A phenylalanine sits among several other aromatic rings on the strands of this target, a cold-shock protein from Sphingomonadaceae, with lysines and an aspartate nearby. A helical minibinder of 77 residues is modelled against that patch. All structures and verdicts on binding here come from predictions of the interface, and none has been checked by experiment.

The target sequence: MQTGIVQFLSLAKGYGFLRPEDGGGDNFVHISSAHAVGLETLALGDRFTYDIQIARNGKASAVNLVKLA

The starting binder: GSVEEDLEDIFWIAYQKLRSKFREMPEEMYRLFDEVFDEYERYIRRVGKEFKSEDEIEEFAEIVVREVMERYRRMLQ

In silico complex, binder last:
Amino acid sequence: MQTGIVQFLSLAKGYGFLRPEDGGGDNFVHISSAHAVGLETLALGDRFTYDIQIARNGKASAVNLVKLA
Amino acid sequence: GSVEEDLEDIFWIAYQKLRSKFREMPEEMYRLFDEVFDEYERYIRRVGKEFKSEDEIEEFAEIVVREVMERYRRMLQ
């Protein structure tokens, strides 16, 4: 489980990147992960806890988003 | 996979390569990356480019990165 902030977001494409608070590389997030937890969209600066799911090709994506206050 | 999946993979790889070049990503880099990626996406769709391997996806991601960096360097001059 990671905690991070939406650092980059391309809404037209439907994805972006979270910057984890504990350091390391940024984590990919698709807007469908927001939809899956009942959020209509993502916004720059939004803060989440999330899990890393390893996709095909070994690429990591953020899933199970929980928005923090 | 599909063209959508290939574009997503290119986006992911190119972003990570750009991110690794900086301790802190320049604010202008996000806009430049979006602009350059949009241009290459339109090209891929227009010509019907298909990616036959992950090596081709990686190679294309590097082309995107080089163009973004070239534009970024021009902005600084």

The binder's first helix lies across target Phe8, Tyr15, Phe17 and Phe28, while its second helix meets the side around target Phe8 and Lys13. Every swap is in the binder, and each mutant is built on the best design so far.

## Methionine at 11

Binder Phe11 rests against target Phe8, Lys13, Tyr15 and Phe17. Is Phe11Met predicted to outperform the starting design?

No, it falls far short. Methionine keeps target Tyr15 and Phe17 and reaches Phe28, but loses Phe8 and Lys13. A flexible chain probably cannot span this patch as a flat ring does.

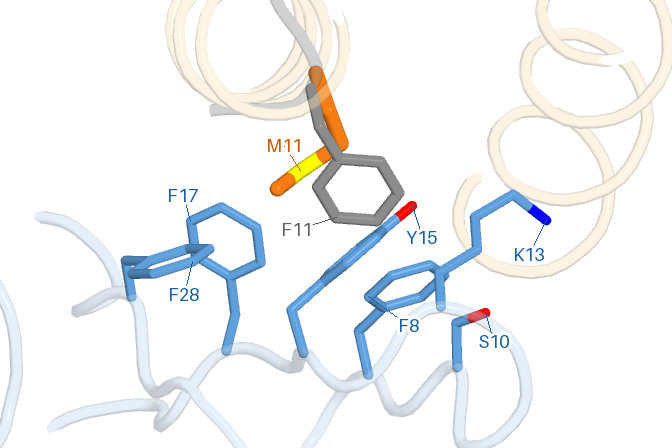
Phe11Met, with the old side chain in gray, the new one in orange, and target residues including Phe8, Lys13, Tyr15 and Phe17 in blue. The close-ups each come from a single predicted structure, whose polar contacts are dashed; a bond that most other predictions lack is treated as absent in the text.

## Tryptophan at 8, glutamate at 37

Binder Glu8 lies on target Tyr15 and Phe28, and binder Phe37, in the second helix, touches target Lys13. Does Glu8Trp + Phe37Glu raise, lower or preserve predicted binding?

It lowers it sharply. The binder can no longer be placed reliably on the target, and the effects of the two swaps cannot be separated.

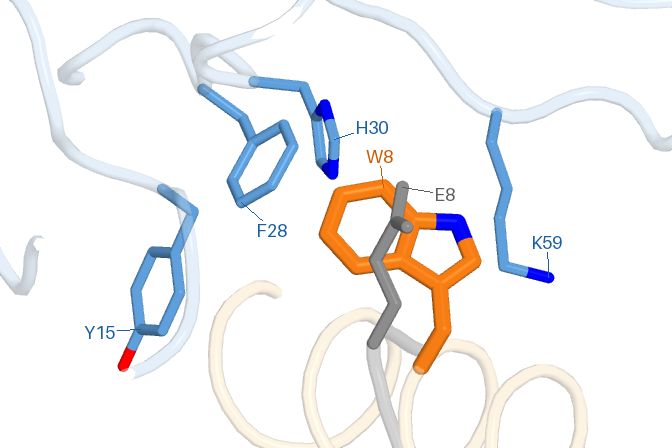
Glu8Trp beside target Tyr15, Phe28, His30 and Lys59.

## Leucine at 8

Glu8Leu puts a hydrophobic side chain where the glutamate meets target Tyr15 and Phe28. Is this mutant expected to be a stronger binder?

No, it is predicted to be weaker. Leucine touches the same two rings, so the contacts do not explain the drop, though the negative charge may be useful near the target's basic residues.

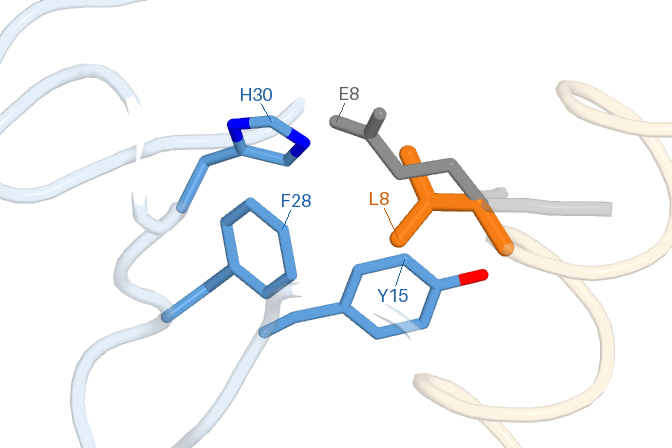
Glu8Leu with target Tyr15, Phe28 and His30.

## Phenylalanine at 13

Ile13, in the binder's first helix, leans on target Lys59. Does Ile13Phe outperform the starting design in modelled binding?

Yes, and the swap is carried forward. The new ring makes no lasting contact with the target, so the benefit may be indirect, perhaps through how the helix or its neighboring side chains settle.

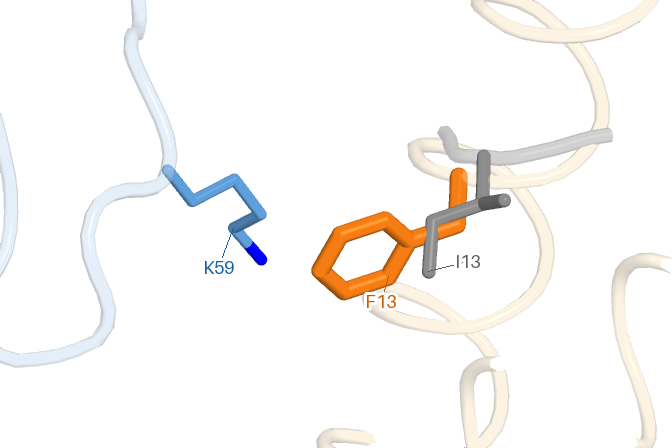
Ile13Phe and target Lys59.

## Serine at 8

In the best design so far, binder Glu8 forms a salt bridge with target Lys59 as well as touching target Tyr15 and Phe28. What does Glu8Ser do to predicted binding?

It lowers it greatly. Serine hydrogen-bonds to Lys59 but leaves both rings. Elsewhere, binder Tyr30 gains a hydrogen bond to target Arg19, and binder Arg19 stops packing against target Asp26. Taken with the leucine result, this suggests that glutamate's reach and charge both count.

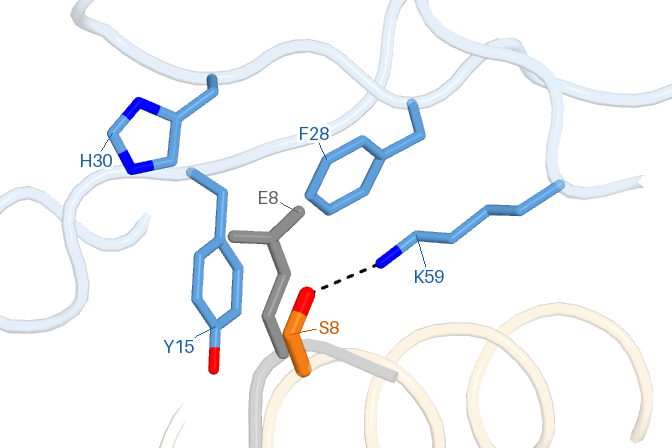
Glu8Ser near target Tyr15, Phe28, His30 and Lys59.

## Methionine at 11 alongside Phe13

Binder Phe11 still contacts target Phe8, Lys13, Tyr15 and Phe17. With Ile13Phe in place, does Phe11Met give a stronger predicted binder?

No, a much weaker one. Methionine holds only target Tyr15. Binder Glu41 gains a salt bridge to target Lys13, but binder Glu8 loses its bridge to target Lys59, and binder Trp12 its hydrogen bond to target Ala60. The ring seems to help seat the whole helix.

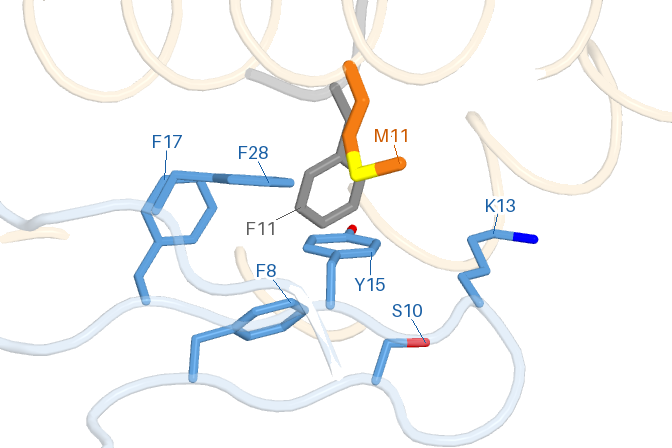
Phe11Met among target Phe8, Lys13, Tyr15, Phe17 and Phe28.

## Glutamate at 34

Asp34, in the binder's second helix, touches target Phe8, hydrogen-bonds to Ser10 and pairs with Lys13. Is it fair to say that Asp34Glu beats the best design so far in computed binding?

It is, and the swap stays. Glutamate retains only the bond to target Ser10, while binder Glu41 picks up a salt bridge with target Lys13. The longer side chain may let these polar groups arrange themselves more comfortably.

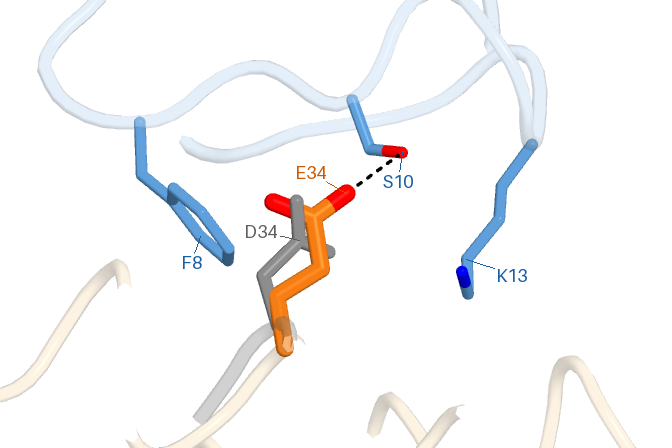
Asp34Glu with target Phe8, Ser10 and Lys13.

## Proline at 8, aspartate at 15

Binder Glu8 contacts target Tyr15, Phe28 and Lys59. The binder's own Tyr15 lies against target Phe8, Phe17 and Asp26, hydrogen-bonding to the last. Does Glu8Pro + Tyr15Asp raise, lower or preserve modelled binding?

It lowers it severely, leaving no dependable bound arrangement. Proline can distort the first helix, and aspartate replaces a ring with a negative charge next to target Asp26. Either could be responsible.

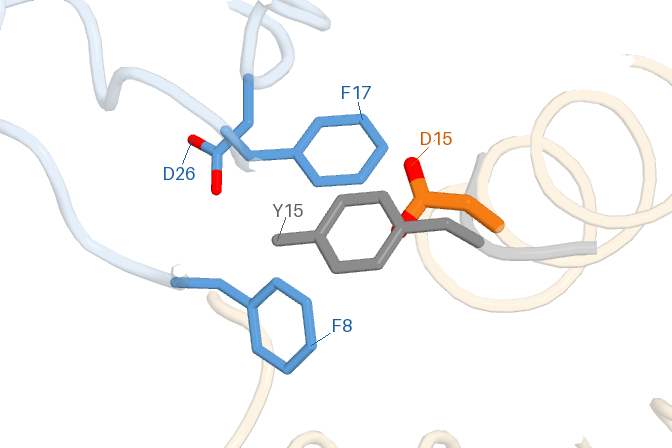
Tyr15Asp beside target Phe8, Phe17 and Asp26.

## Arginine at 38

Asp38, in the binder's second helix, makes a salt bridge with target Lys13. Is Asp38Arg predicted to bind more strongly?

No, far more weakly. Arginine sets a positive charge close to the lysine, which likely turns attraction into repulsion. Binder Glu54 also loses touch with target Asn57.

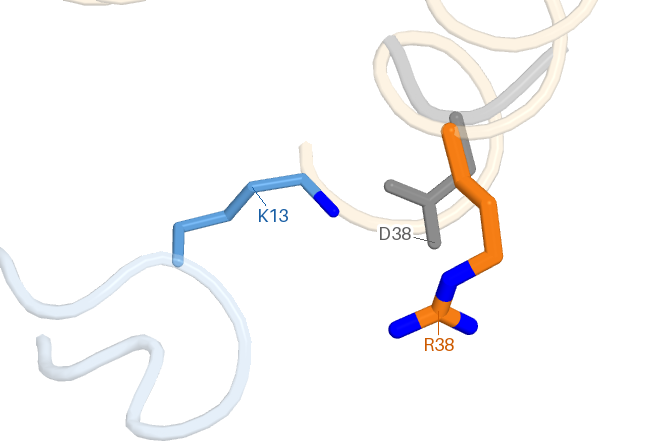
Asp38Arg and target Lys13.

## Phenylalanine at 15, leucine at 30

Binder Tyr15 covers target Phe8 and Phe17 and bonds to Asp26, while binder Tyr30 meets target Gln7 and Phe8. Is Tyr15Phe + Tyr30Leu expected to outperform the best design so far?

No, it does far worse, and its position on the target becomes uncertain. One swap removes a hydrogen-bonding hydroxyl and the other a ring beside target Phe8, so both may contribute.

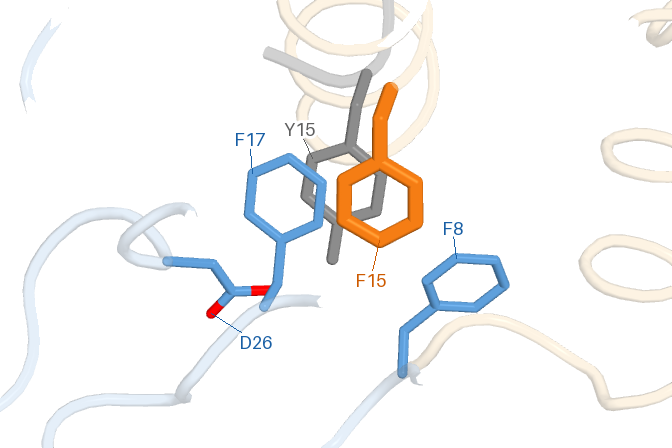
Tyr15Phe with target Phe8, Phe17 and Asp26.

## Methionine at 15

Tyr15Met alone replaces the binder tyrosine that joins target Phe8, Phe17 and Asp26. How does predicted binding respond?

It drops steeply, and no trustworthy complex emerges. This single swap shows that the tyrosine matters, presumably because methionine offers neither a ring for the phenylalanines nor a hydroxyl for the aspartate.

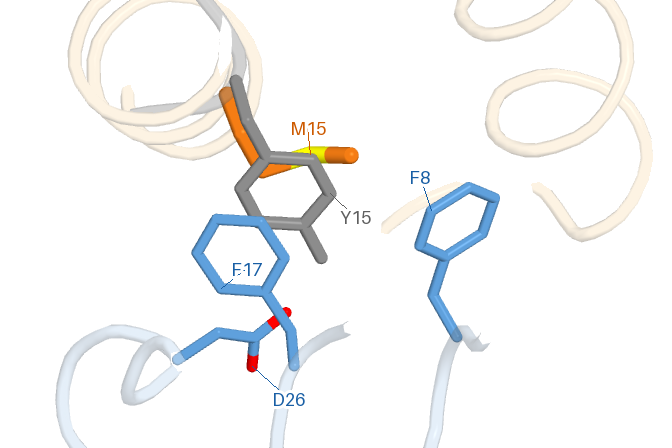
Tyr15Met near target Phe8, Phe17 and Asp26.

## Phenylalanine at 12, aspartate at 54

Binder Trp12 sits against target Phe17, Phe28 and Lys59 and hydrogen-bonds to the backbone of Ala60. Glu54, in the binder's third helix, touches target Asn57. Is Trp12Phe + Glu54Asp a stronger binder in the model?

Yes, and both swaps are kept. Phenylalanine retains all three packing partners without the hydrogen bond, and Asp54 only grazes Asn57. Binder Gln16 now reaches target Phe17, while binder Glu41 loses its bridge to target Lys13. The smaller ring may fit more snugly, but neither swap is tested alone.

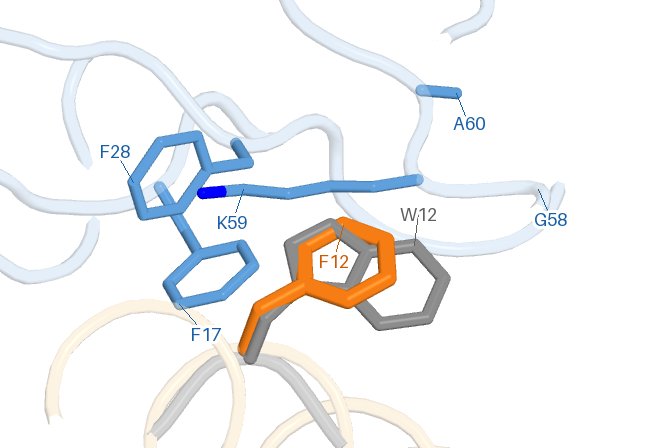
Trp12Phe among target Phe17, Phe28, Lys59 and Ala60.

## Phenylalanine at 15, asparagine at 22

Binder Tyr15 donates a hydrogen bond to target Asp26, whereas Phe22, in a binder loop, has no regular target partner. Does Tyr15Phe + Phe22Asn surpass the best design so far in predicted binding?

No, it trails by a wide margin. Phe15 still contacts target Phe8, Phe17 and Asp26 but cannot make the hydrogen bond, and Asn22 stays off the interface. The missing hydroxyl is a plausible cause, although the loop swap could also unsettle the binder's fold.

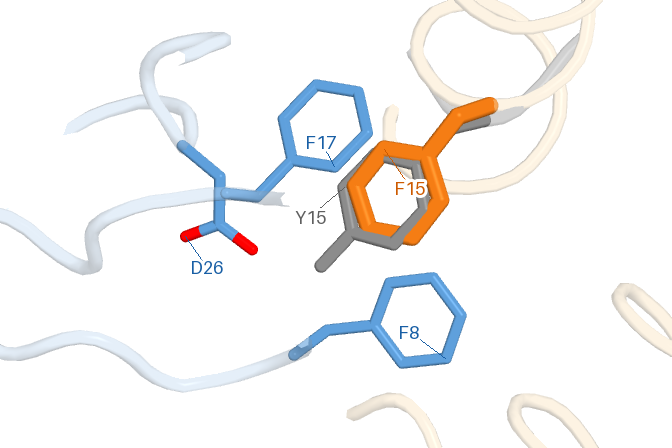
Tyr15Phe facing target Phe8, Phe17 and Asp26.

## Lysine at 16

Gln16, in the binder's first helix, touches target Phe17 and hydrogen-bonds to the backbone of target Asp26. Does Gln16Lys raise, lower or preserve computed binding?

It roughly preserves it, and glutamine stays. Lysine makes the same two contacts, probably because it too has a long stem ending in a hydrogen-bond donor.

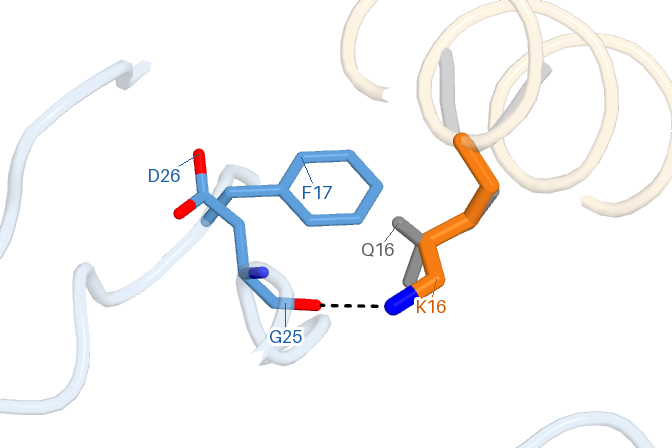
Gln16Lys with target Phe17, Gly25 and Asp26.

## Valine at 12

Binder Phe12 nestles against target Phe17, Phe28 and Lys59. Is Phe12Val expected to bind more tightly?

No, it is predicted to be much weaker. Valine touches both rings but misses Lys59. Binder Glu8 also loses its salt bridge to that lysine, and binder Gln16 its contact with target Phe17. A short, branched side chain seems too small for a space that tryptophan and phenylalanine both fill.

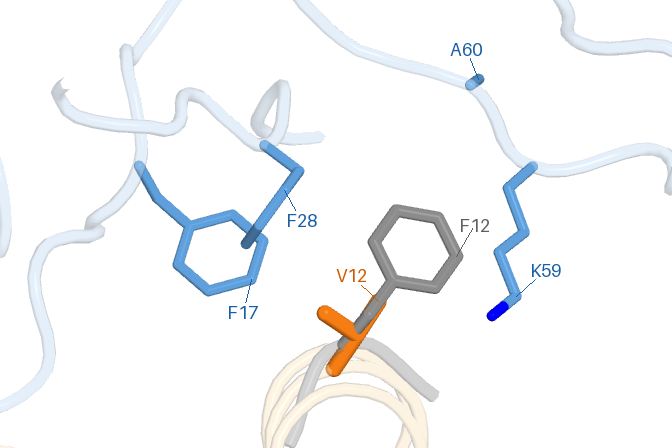
Phe12Val beside target Phe17, Phe28, Lys59 and Ala60.

## Serine at 54

Binder Asp54 only brushes target Asn57. Is Asp54Ser predicted to outdo the best design so far?

No, the two are on par, and aspartate is retained. Serine has no consistent target contact, which suggests that this position now adds little to the interface.

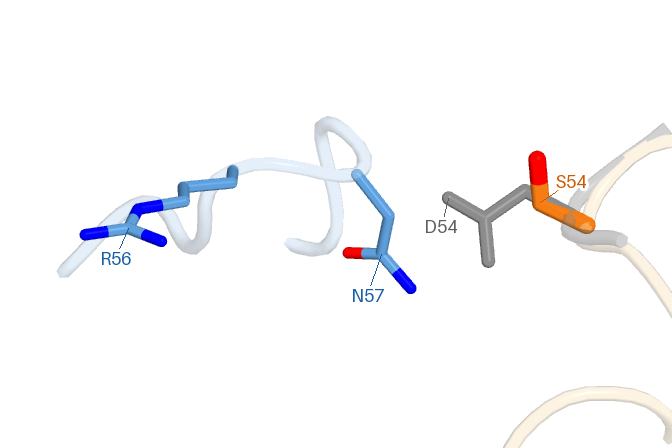
Asp54Ser near target Arg56 and Asn57.

## Alanine at 19, leucine at 33

Binder Arg19 lies along target Asp26 in a salt bridge, and binder Phe33 presses on target Phe8. What does Arg19Ala + Phe33Leu do to modelled binding?

It cuts it heavily. Neither smaller residue keeps hold of the target, and binder Gln16 slips off target Phe17. The lost charge pair and the lost ring contact could each account for the decline.

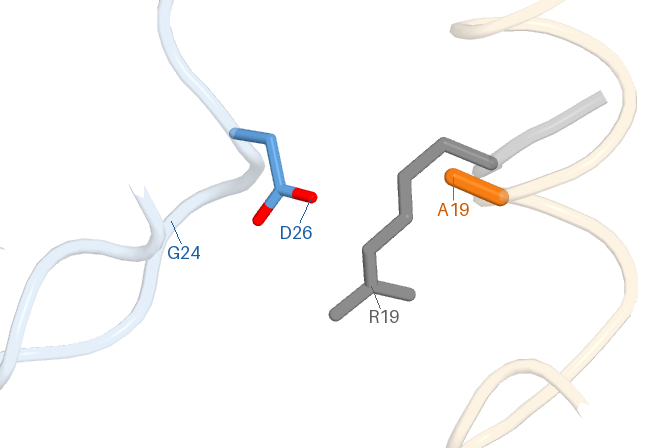
Arg19Ala with target Gly24 and Asp26.

## Leucine at 16, aspartate at 37

Binder Gln16 contacts target Phe17 and the Asp26 backbone, while binder Phe37 rests on target Lys13. Is Gln16Leu + Phe37Asp a stronger predicted binder?

No, it comes out about the same and is not adopted. Leucine keeps Phe17 but gives up the backbone bond. Binder Asp37 and Glu41 both form salt bridges with target Lys13, and binder Tyr30 reaches target Gln7. Against that, binder Phe12 loses target Phe17, and binder Glu34 its bond to target Ser10. The gains and losses may cancel.

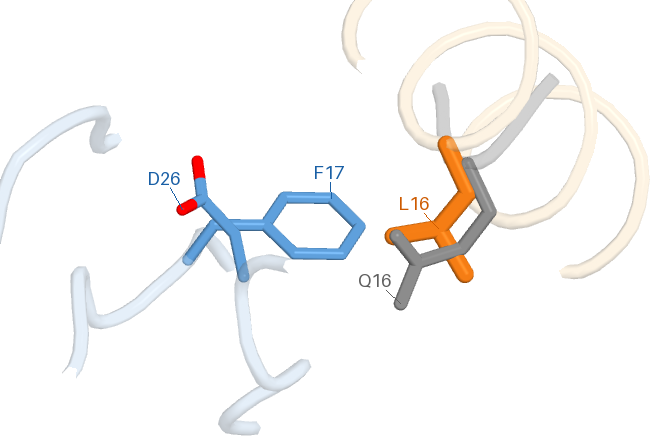
Gln16Leu beside target Phe17 and Asp26.

## What the target asks of a binder

The best design overall carries Trp12Phe + Ile13Phe + Asp34Glu + Glu54Asp. It is predicted to bind far better than the start, with a confidently modelled interface.

Its sequence: GSVEEDLEDIFFFAYQKLRSKFREMPEEMYRLFEEVFDEYERYIRRVGKEFKSDDEIEEFAEIVVREVMERYRRMLQ

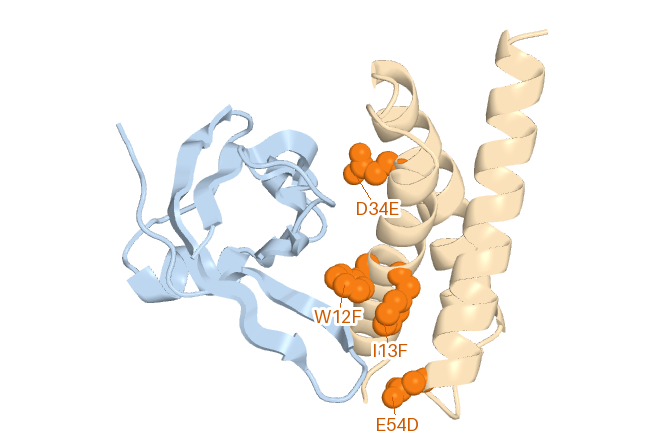
The whole final complex, with the target in pale blue, the binder in pale orange and the side chains that differ from the start as orange spheres.

The predictions favor three aromatic residues on the binder's first helix, laid over the target's own rings: phenylalanine at 11, phenylalanine at 12 (where tryptophan also fits), and tyrosine at 15, whose hydroxyl reaches target Asp26. Binder Tyr30 and Phe33 add cover for target Phe8, though each is changed only together with another position.

Around this core, they favor complementary polar groups. Binder Glu8 pairs with target Lys59, binder Asp38 with target Lys13 and binder Arg19 with target Asp26, while binder Glu34 bonds to target Ser10. Phenylalanine is preferred to isoleucine at 13 for reasons the contacts leave open, and positions 16, 54 and perhaps 37 allow some variety.

The predictions argue against nonaromatic side chains at binder positions 11, 12 and 15, against replacing Glu8, and against a positive charge at 38. Mutants that remove the hydroxyl of binder Tyr15 or the charge of binder Arg19 also fare poorly, although a second swap may share the blame in each case.